# Reviewing a nanobody against a MoaD/ThiS family protein

The target is a MoaD/ThiS family protein from Micrococcales, a member of a group of small sulfur carriers with a ubiquitin-like fold. Its site takes in several strands, a short helical stretch and the C-terminal tail.

Target sequence: MATLRFFAGAAEAAQTETATLDAGTIGELRTQLGEHYGSKFVRVLGLCSLLVNGARASDDAVTLAPTDTVDVLPPFAGG

Starting nanobody: QVQLVESGGGLVQAGGSLRLSCAASGSIGIIDMYGWYRQAPGKQRDFLAVIDSRGMTAYADSVKGRFTISRDNAKNTAYLQMNSLKVEDTAVYYCAALVFGDGPEDYWGQGTQVTVSS

Folding the sequences together gives this model.
């Protein structure tokens, strides 16, 4: 099960700072996050970047190992 | 309104170190997250590091192990310690701050130049 870390407003939307989910890909992870945290979180998640062990996930097919960490970062809109 | 001022940039030899600072001022509430980004000439702004109000950090893969973000909430200041600098680290470095009030508000500094010579 991959470990998720929610930063700043993502943590507020998820009402937690960390979670573990049993997902094999980023796409599966996004689906499970929507099911666990509801439509408000799905809107926040759509704006967030996902980092897998510090590398930006480029698409939903990216695979996840049980030891992976996924960081959920709210965006900084360009100034 | 929050204003951010970066400092600590300059010229450094490859393998060297610099410490950047980002001082926040103005109508300061709690800064939910600070971030550091950089932009090399002709390239898009690249993510480097973030730190939120709880002290949790994330780093871009390219700088992990070499760069360290920290914050001092009493001084409303974020820092980027940059070690083992490489010529490819040459860029304008920007600080950003995110405030989560009635909605997300982000603020950006003017940038500070870092030049790494071989």
């Amino acid at each position: 099960m991959a470990t998720l870390r929610f930063f700043a407003g993502a943590a507020e939307a998820a009402q937690t700072e960390t979670a573990t989910l049993d997902a094999g890909t980023i796409g599966e992870l996004r689906t499970q996050l929507g099911e666990h945290y509801g439509s408000k979180f799905v809107r926040v998640l759509g704006l967030c970047s996902l980092l897998v062990n510090g590398a930006r996930a480029s698409d939903d097919a990216v695979t996840l190992a049980p030891t992976d960490t996924v960081d959920v970062l709210p965006p900084f809109a360009g100034g | 309104q929050v204003q951010l001022v970066e400092s600590g940039g300059g010229l450094v030899q490859a393998g060297g170190s610099l410490r950047l600072s980002c001082a926040a001022s103005g109508s300061i509430g709690i800064i939910d997250m600070y971030g550091w980004y950089r932009q090399a000439p002709g390239k898009q702004r690249d993510f480097l590091a973030v730190i939120d109000s709880r002290g949790m950090t994330a780093y871009a893969d390219s700088v992990k192990g070499r760069f360290t973000i920290s914050r001092d909430n009493a001084k409303n200041t974020a820092y980027l310690q940059m070690n083992s600098l490489k010529v490819e680290d040459t860029a304008v470095y920007y600080c950003a701050a995110l405030v989560f009030g009635d909605g997300p508000e982000d603020y950006w500094g003017q940038g500070t130049q870092v030049t790494v010579s071989s």

Residues are numbered sequentially along each chain, not by an antibody scheme. All structures and changes in binding described here are computed, and none is measured. Each candidate is built on the incumbent, the best design so far, and compared with it.

## The CDR loops

The first candidate is G35H, in the binder's CDR1. The starting design has no reliable placement on the target, so G35 has no known partners. Swapped into the incumbent, the change is predicted to impair binding. The placement stays uncertain, leaving no contacts to explain why.

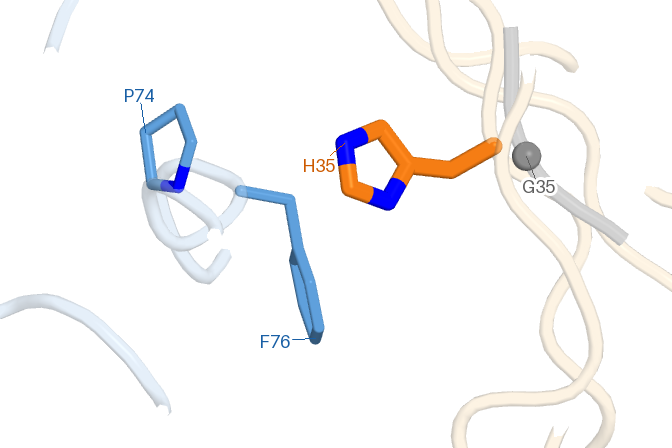
G35H near target P74 and F76, with the old side chain gray, the new one orange and target residues blue. Each close-up shows one of several predicted models, with close polar atoms joined by dashes; some don't hold up in repeat predictions, and the text doesn't count them.

D52H changes a CDR2 aspartate whose partners are likewise unknown. With it in place, the target is predicted to be engaged less well than by the incumbent. Again, no dependable pose emerges.

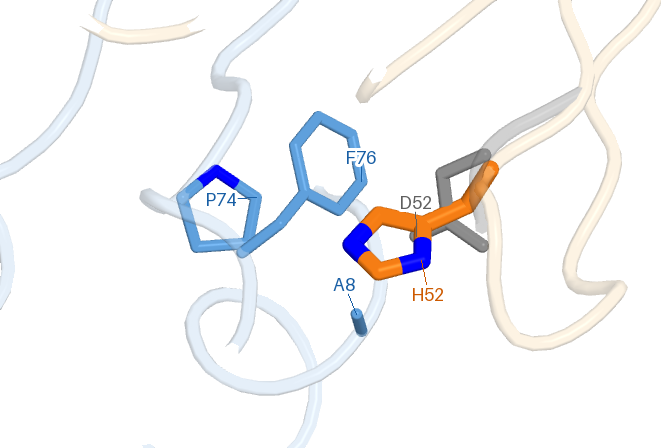
D52H near target A8, P74 and F76, with the old binder laid onto the new pose.

T57E+F100L changes CDR2 and CDR3 together, both without established contacts. Predicted binding afterward is stronger, and this candidate becomes the incumbent. The nanobody now settles into a definite pose, with the backbone of E57 hydrogen-bonded to target R5 and L100 making no lasting contact. Neither change can be credited alone.

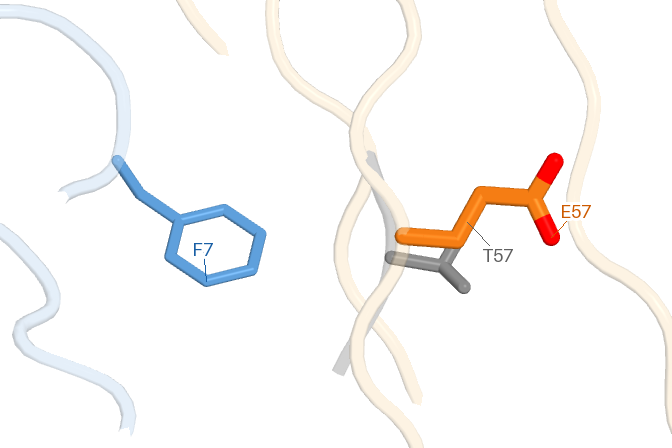
T57E beside target F7.

## CDR2 and the target's strands

A58K replaces a binder alanine that rests against target F7 and D71. It is classed as reducing predicted affinity. The pose becomes unreliable, perhaps because lysine is too long for the space, even with an acidic partner nearby.

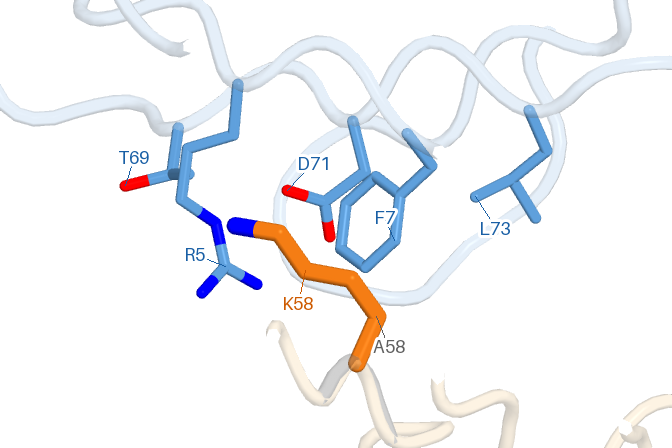
A58K laid onto the earlier design's pose, near target R5, F7, T69, D71 and L73.

A58L puts leucine against the same F7 and D71. This renders the binder less sticky in the model, and again the pose is uncertain. Since charged and hydrophobic replacements both lose, size is the likelier problem.

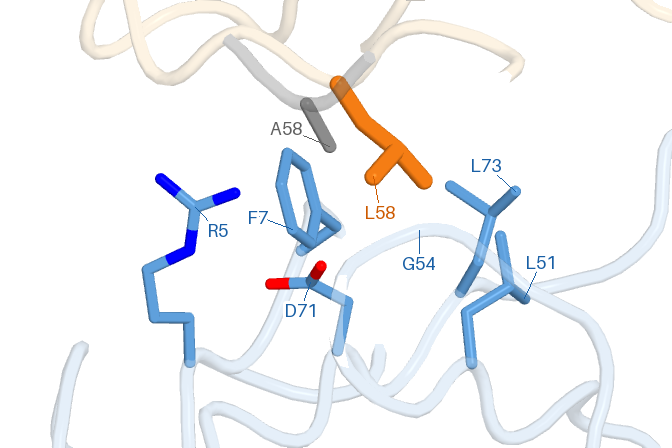
A58L among target R5, F7, L51, G54, D71 and L73.

E57V alters the binder residue whose backbone bonds to target R5. The swap leaves predicted binding about the same, and the incumbent keeps E57. Valine makes the same bond, suggesting that this main-chain contact has little need of glutamate's charge.

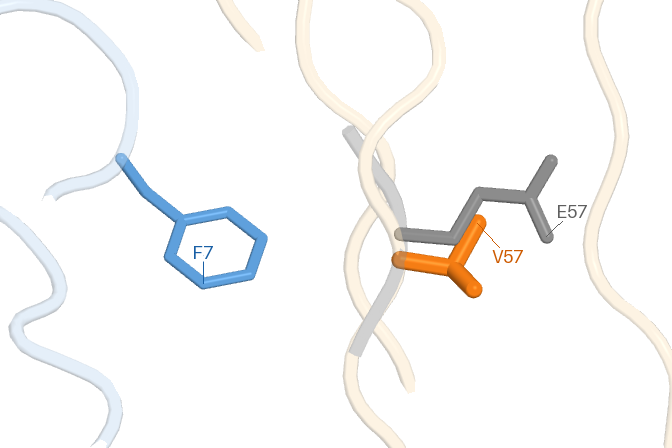
E57V beside target F7.

## CDR3 and the target's tail

D106S changes a binder aspartate that lies against target F76 and A77 and hydrogen-bonds to the A77 backbone. With serine in place, the target is predicted to be engaged far better, and D106S joins the incumbent.

Serine keeps those contacts. Elsewhere, binder V50 gains contact with target F76, while binder L98 loses target P74. A small neutral side chain may hold the hydrogen bond without the cost of burying a charge beside a phenyl ring, though the contacts alone do not account for so large a gain.

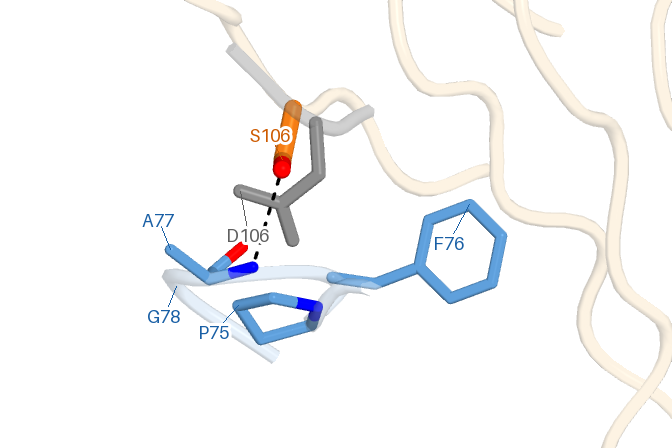
D106S beside target P75, F76, A77 and G78.

## CDR1, CDR2 and the turn after target F7

M33I replaces a binder methionine nestled among target F7, A8, P74 and F76. Predicted binding is far weaker, and the pose is no longer trustworthy. Isoleucine is also hydrophobic, but it branches close to the backbone and probably cannot follow methionine's flexible path.

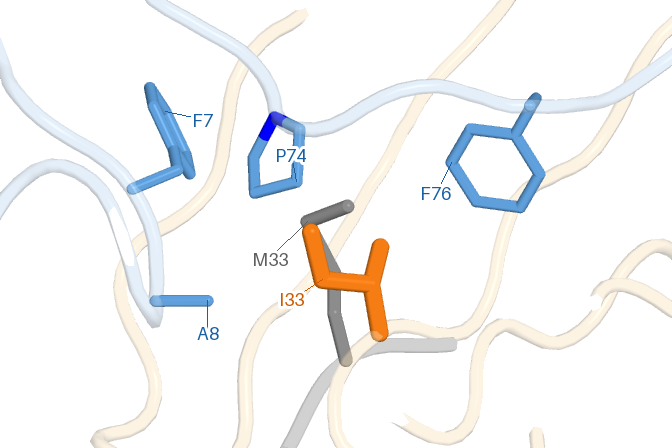
M33I among target F7, A8, P74 and F76.

D32Y changes a binder aspartate that touches target A8 and hydrogen-bonds to the G9 backbone. It counts as affinity-reducing in the prediction. Tyrosine keeps A8 and reaches target E12, both packing and hydrogen-bonding there, but gives up the G9 bond. The short link to the backbone appears to be worth more than the new contacts.

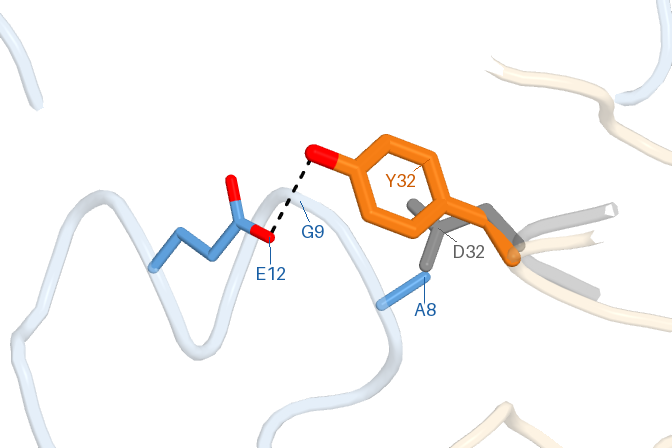
D32Y near target A8, G9 and E12.

M33Y returns to the methionine between target F7, A8, P74 and F76. The modelled binder becomes far less sticky and has no settled pose. Taken with isoleucine, the rigid ring suggests that this space needs a slender, unbranched chain.

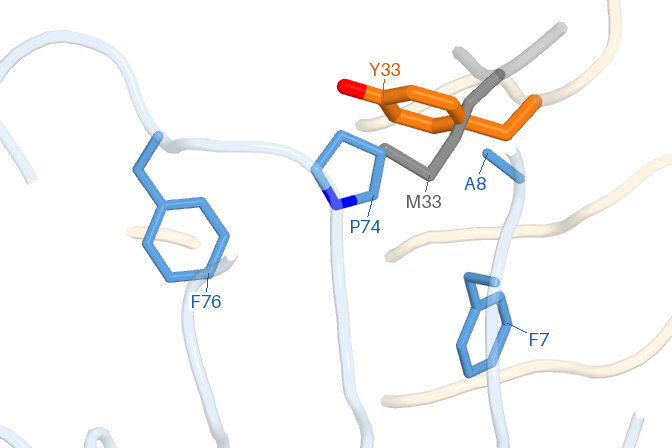
M33Y among target F7, A8, P74 and F76.

R54E reverses the charge of a binder arginine that lies against target E17 and forms a salt bridge with it. Swapped into the incumbent, it is predicted to impair binding severely. No reliable pose remains, plausibly because attraction to E17 becomes repulsion.

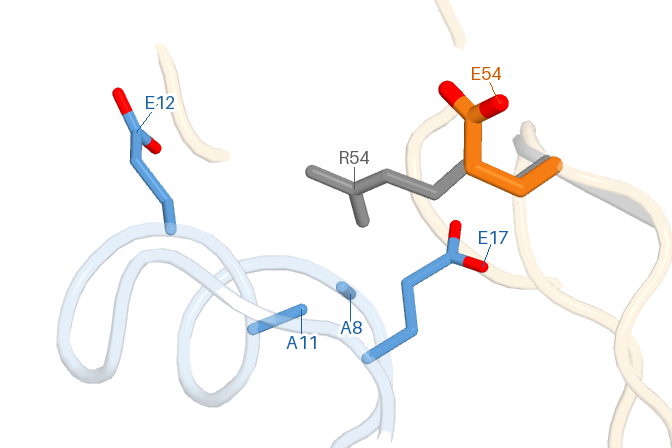
R54E near target A8, A11, E12 and E17.

## Around target F76

V50D+L98I changes binder V50, which contacts target F7, L73 and F76, and binder L98, which contacts F76. With both in place, predicted engagement is far worse, and the placement becomes uncertain. Burying aspartate among hydrophobic residues is the natural suspect, but its effect cannot be separated from that of L98I.

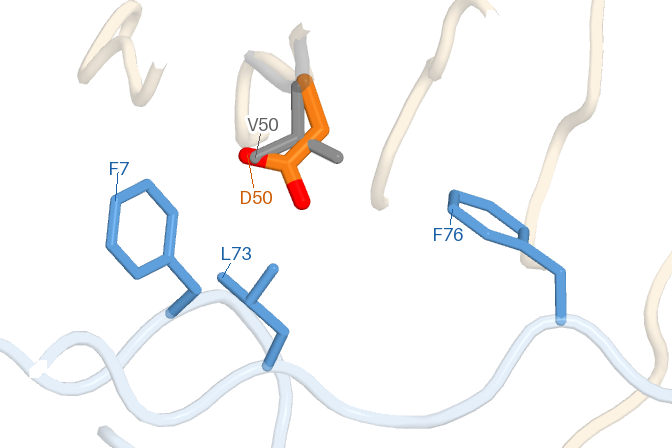
V50D laid onto the earlier design's pose, near target F7, L73 and F76.

Y34N+A96N replaces a binder tyrosine that only grazes target F76 and a binder alanine that packs against it. Binding is predicted to be weaker. N34 has no persistent contact, and N96 still meets F76. Binder L98 loses F76, however, and binder W108 loses target G79. The polar pair may disturb the surface that cradles the tail, with each change's share unknown.

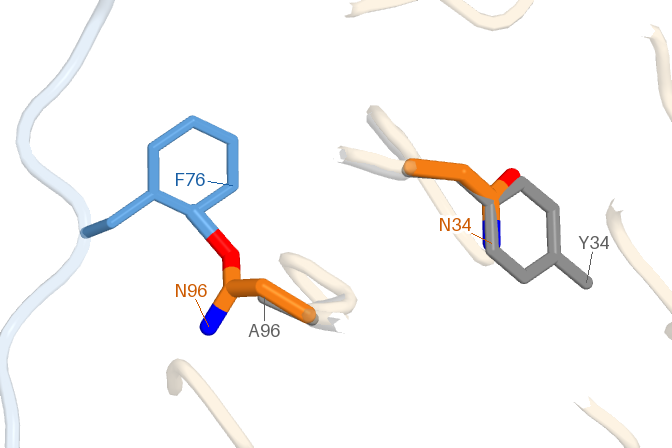
Y34N+A96N around target F76.

## Along CDR2

M56F replaces a binder methionine lying along target R5, F6 and F7. It is classed as sharply reducing predicted affinity, with no dependable pose. A stiff ring probably cannot lie along this strand as methionine does.

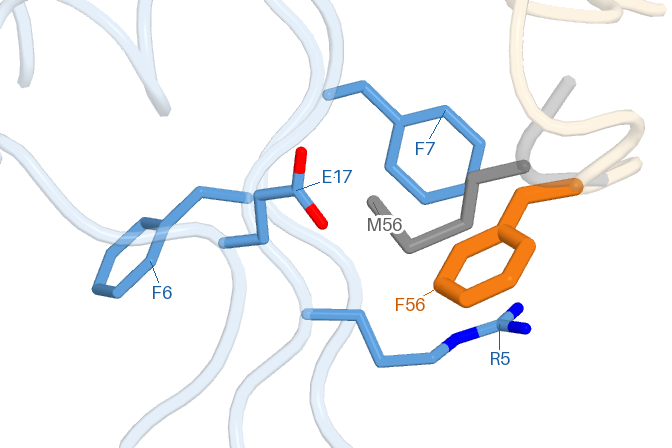
M56F near target R5, F6, F7 and E17.

Y59H changes a binder tyrosine that just brushes target G54. It makes the binder stickier in the model and is carried into the incumbent. Histidine's contact with G54 is just as faint, so the contacts do not explain the gain.

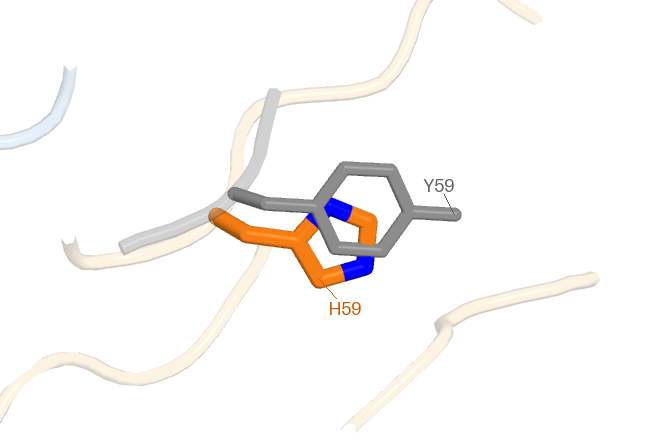
Y59H, with no target residue close enough to be drawn.

D52E lengthens a binder aspartate that now packs against target F7 and A8 and hydrogen-bonds to the A8 backbone. The swap is predicted to impair binding. Glutamate keeps F7 and the hydrogen bond but no longer packs against A8, and binder D32 loses its bond to target G9. The extra length may displace this part of the interface, which would also fit the earlier loss with bulkier histidine.

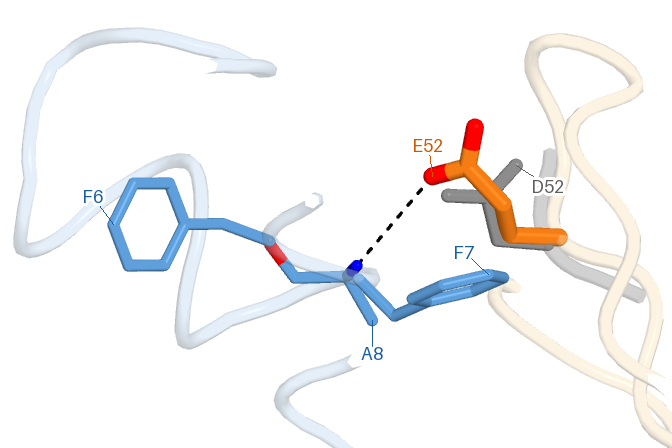
D52E beside target F6, F7 and A8.

## The assembled interface

The best design carries T57E+F100L+D106S+Y59H. Its predicted binding is far better than that of the start, although the modelled interface is only moderately confident.

Final sequence: QVQLVESGGGLVQAGGSLRLSCAASGSIGIIDMYGWYRQAPGKQRDFLAVIDSRGMEAHADSVKGRFTISRDNAKNTAYLQMNSLKVEDTAVYYCAALVLGDGPESYWGQGTQVTVSS

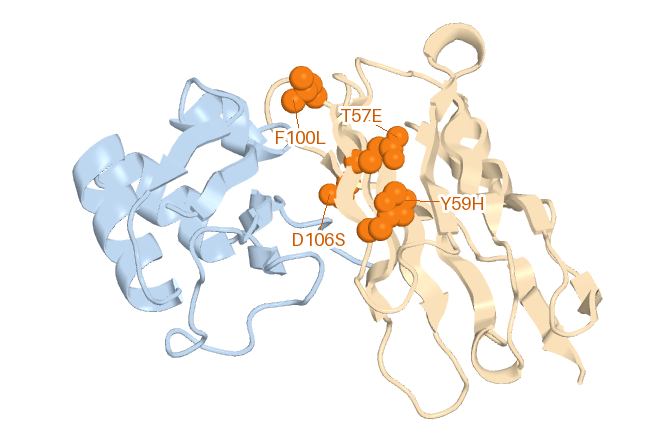
The final complex, with the target pale blue, the binder pale orange and side chains that differ from the start as orange spheres.

The predictions favor a close hydrophobic fit around target F7 and F76. Binder M33 and V50 touch both rings, M56 and A58 lie against F7, and Y37, A96, L98 and W108 surround F76. Flexible methionine is preferred at 33 and 56, and small alanine at 58. Framework residues also contribute in the model, though none is varied: F47 meets target L51 and L73, R45 and W108 hold the tail, and D61 bonds to the G54 backbone.

Around that core, the predictions favor short hydrogen-bonding side chains facing the target's backbone: aspartate at binder 32 and 52 for G9 and A8, and neutral serine at 106 for A77. Arginine at 54 suits target E17. Position 57 accepts glutamate or valine, and histidine is preferred to tyrosine at 59 for reasons that remain unclear.

They disfavor branching or rings at binder 33, a ring at 56, added bulk at 32, 35, 52 or 58, and negative charge at 54 or 106. Less certainly, since the evidence comes from paired changes, they disfavor new charged or polar groups in the hydrophobic lining around target F76.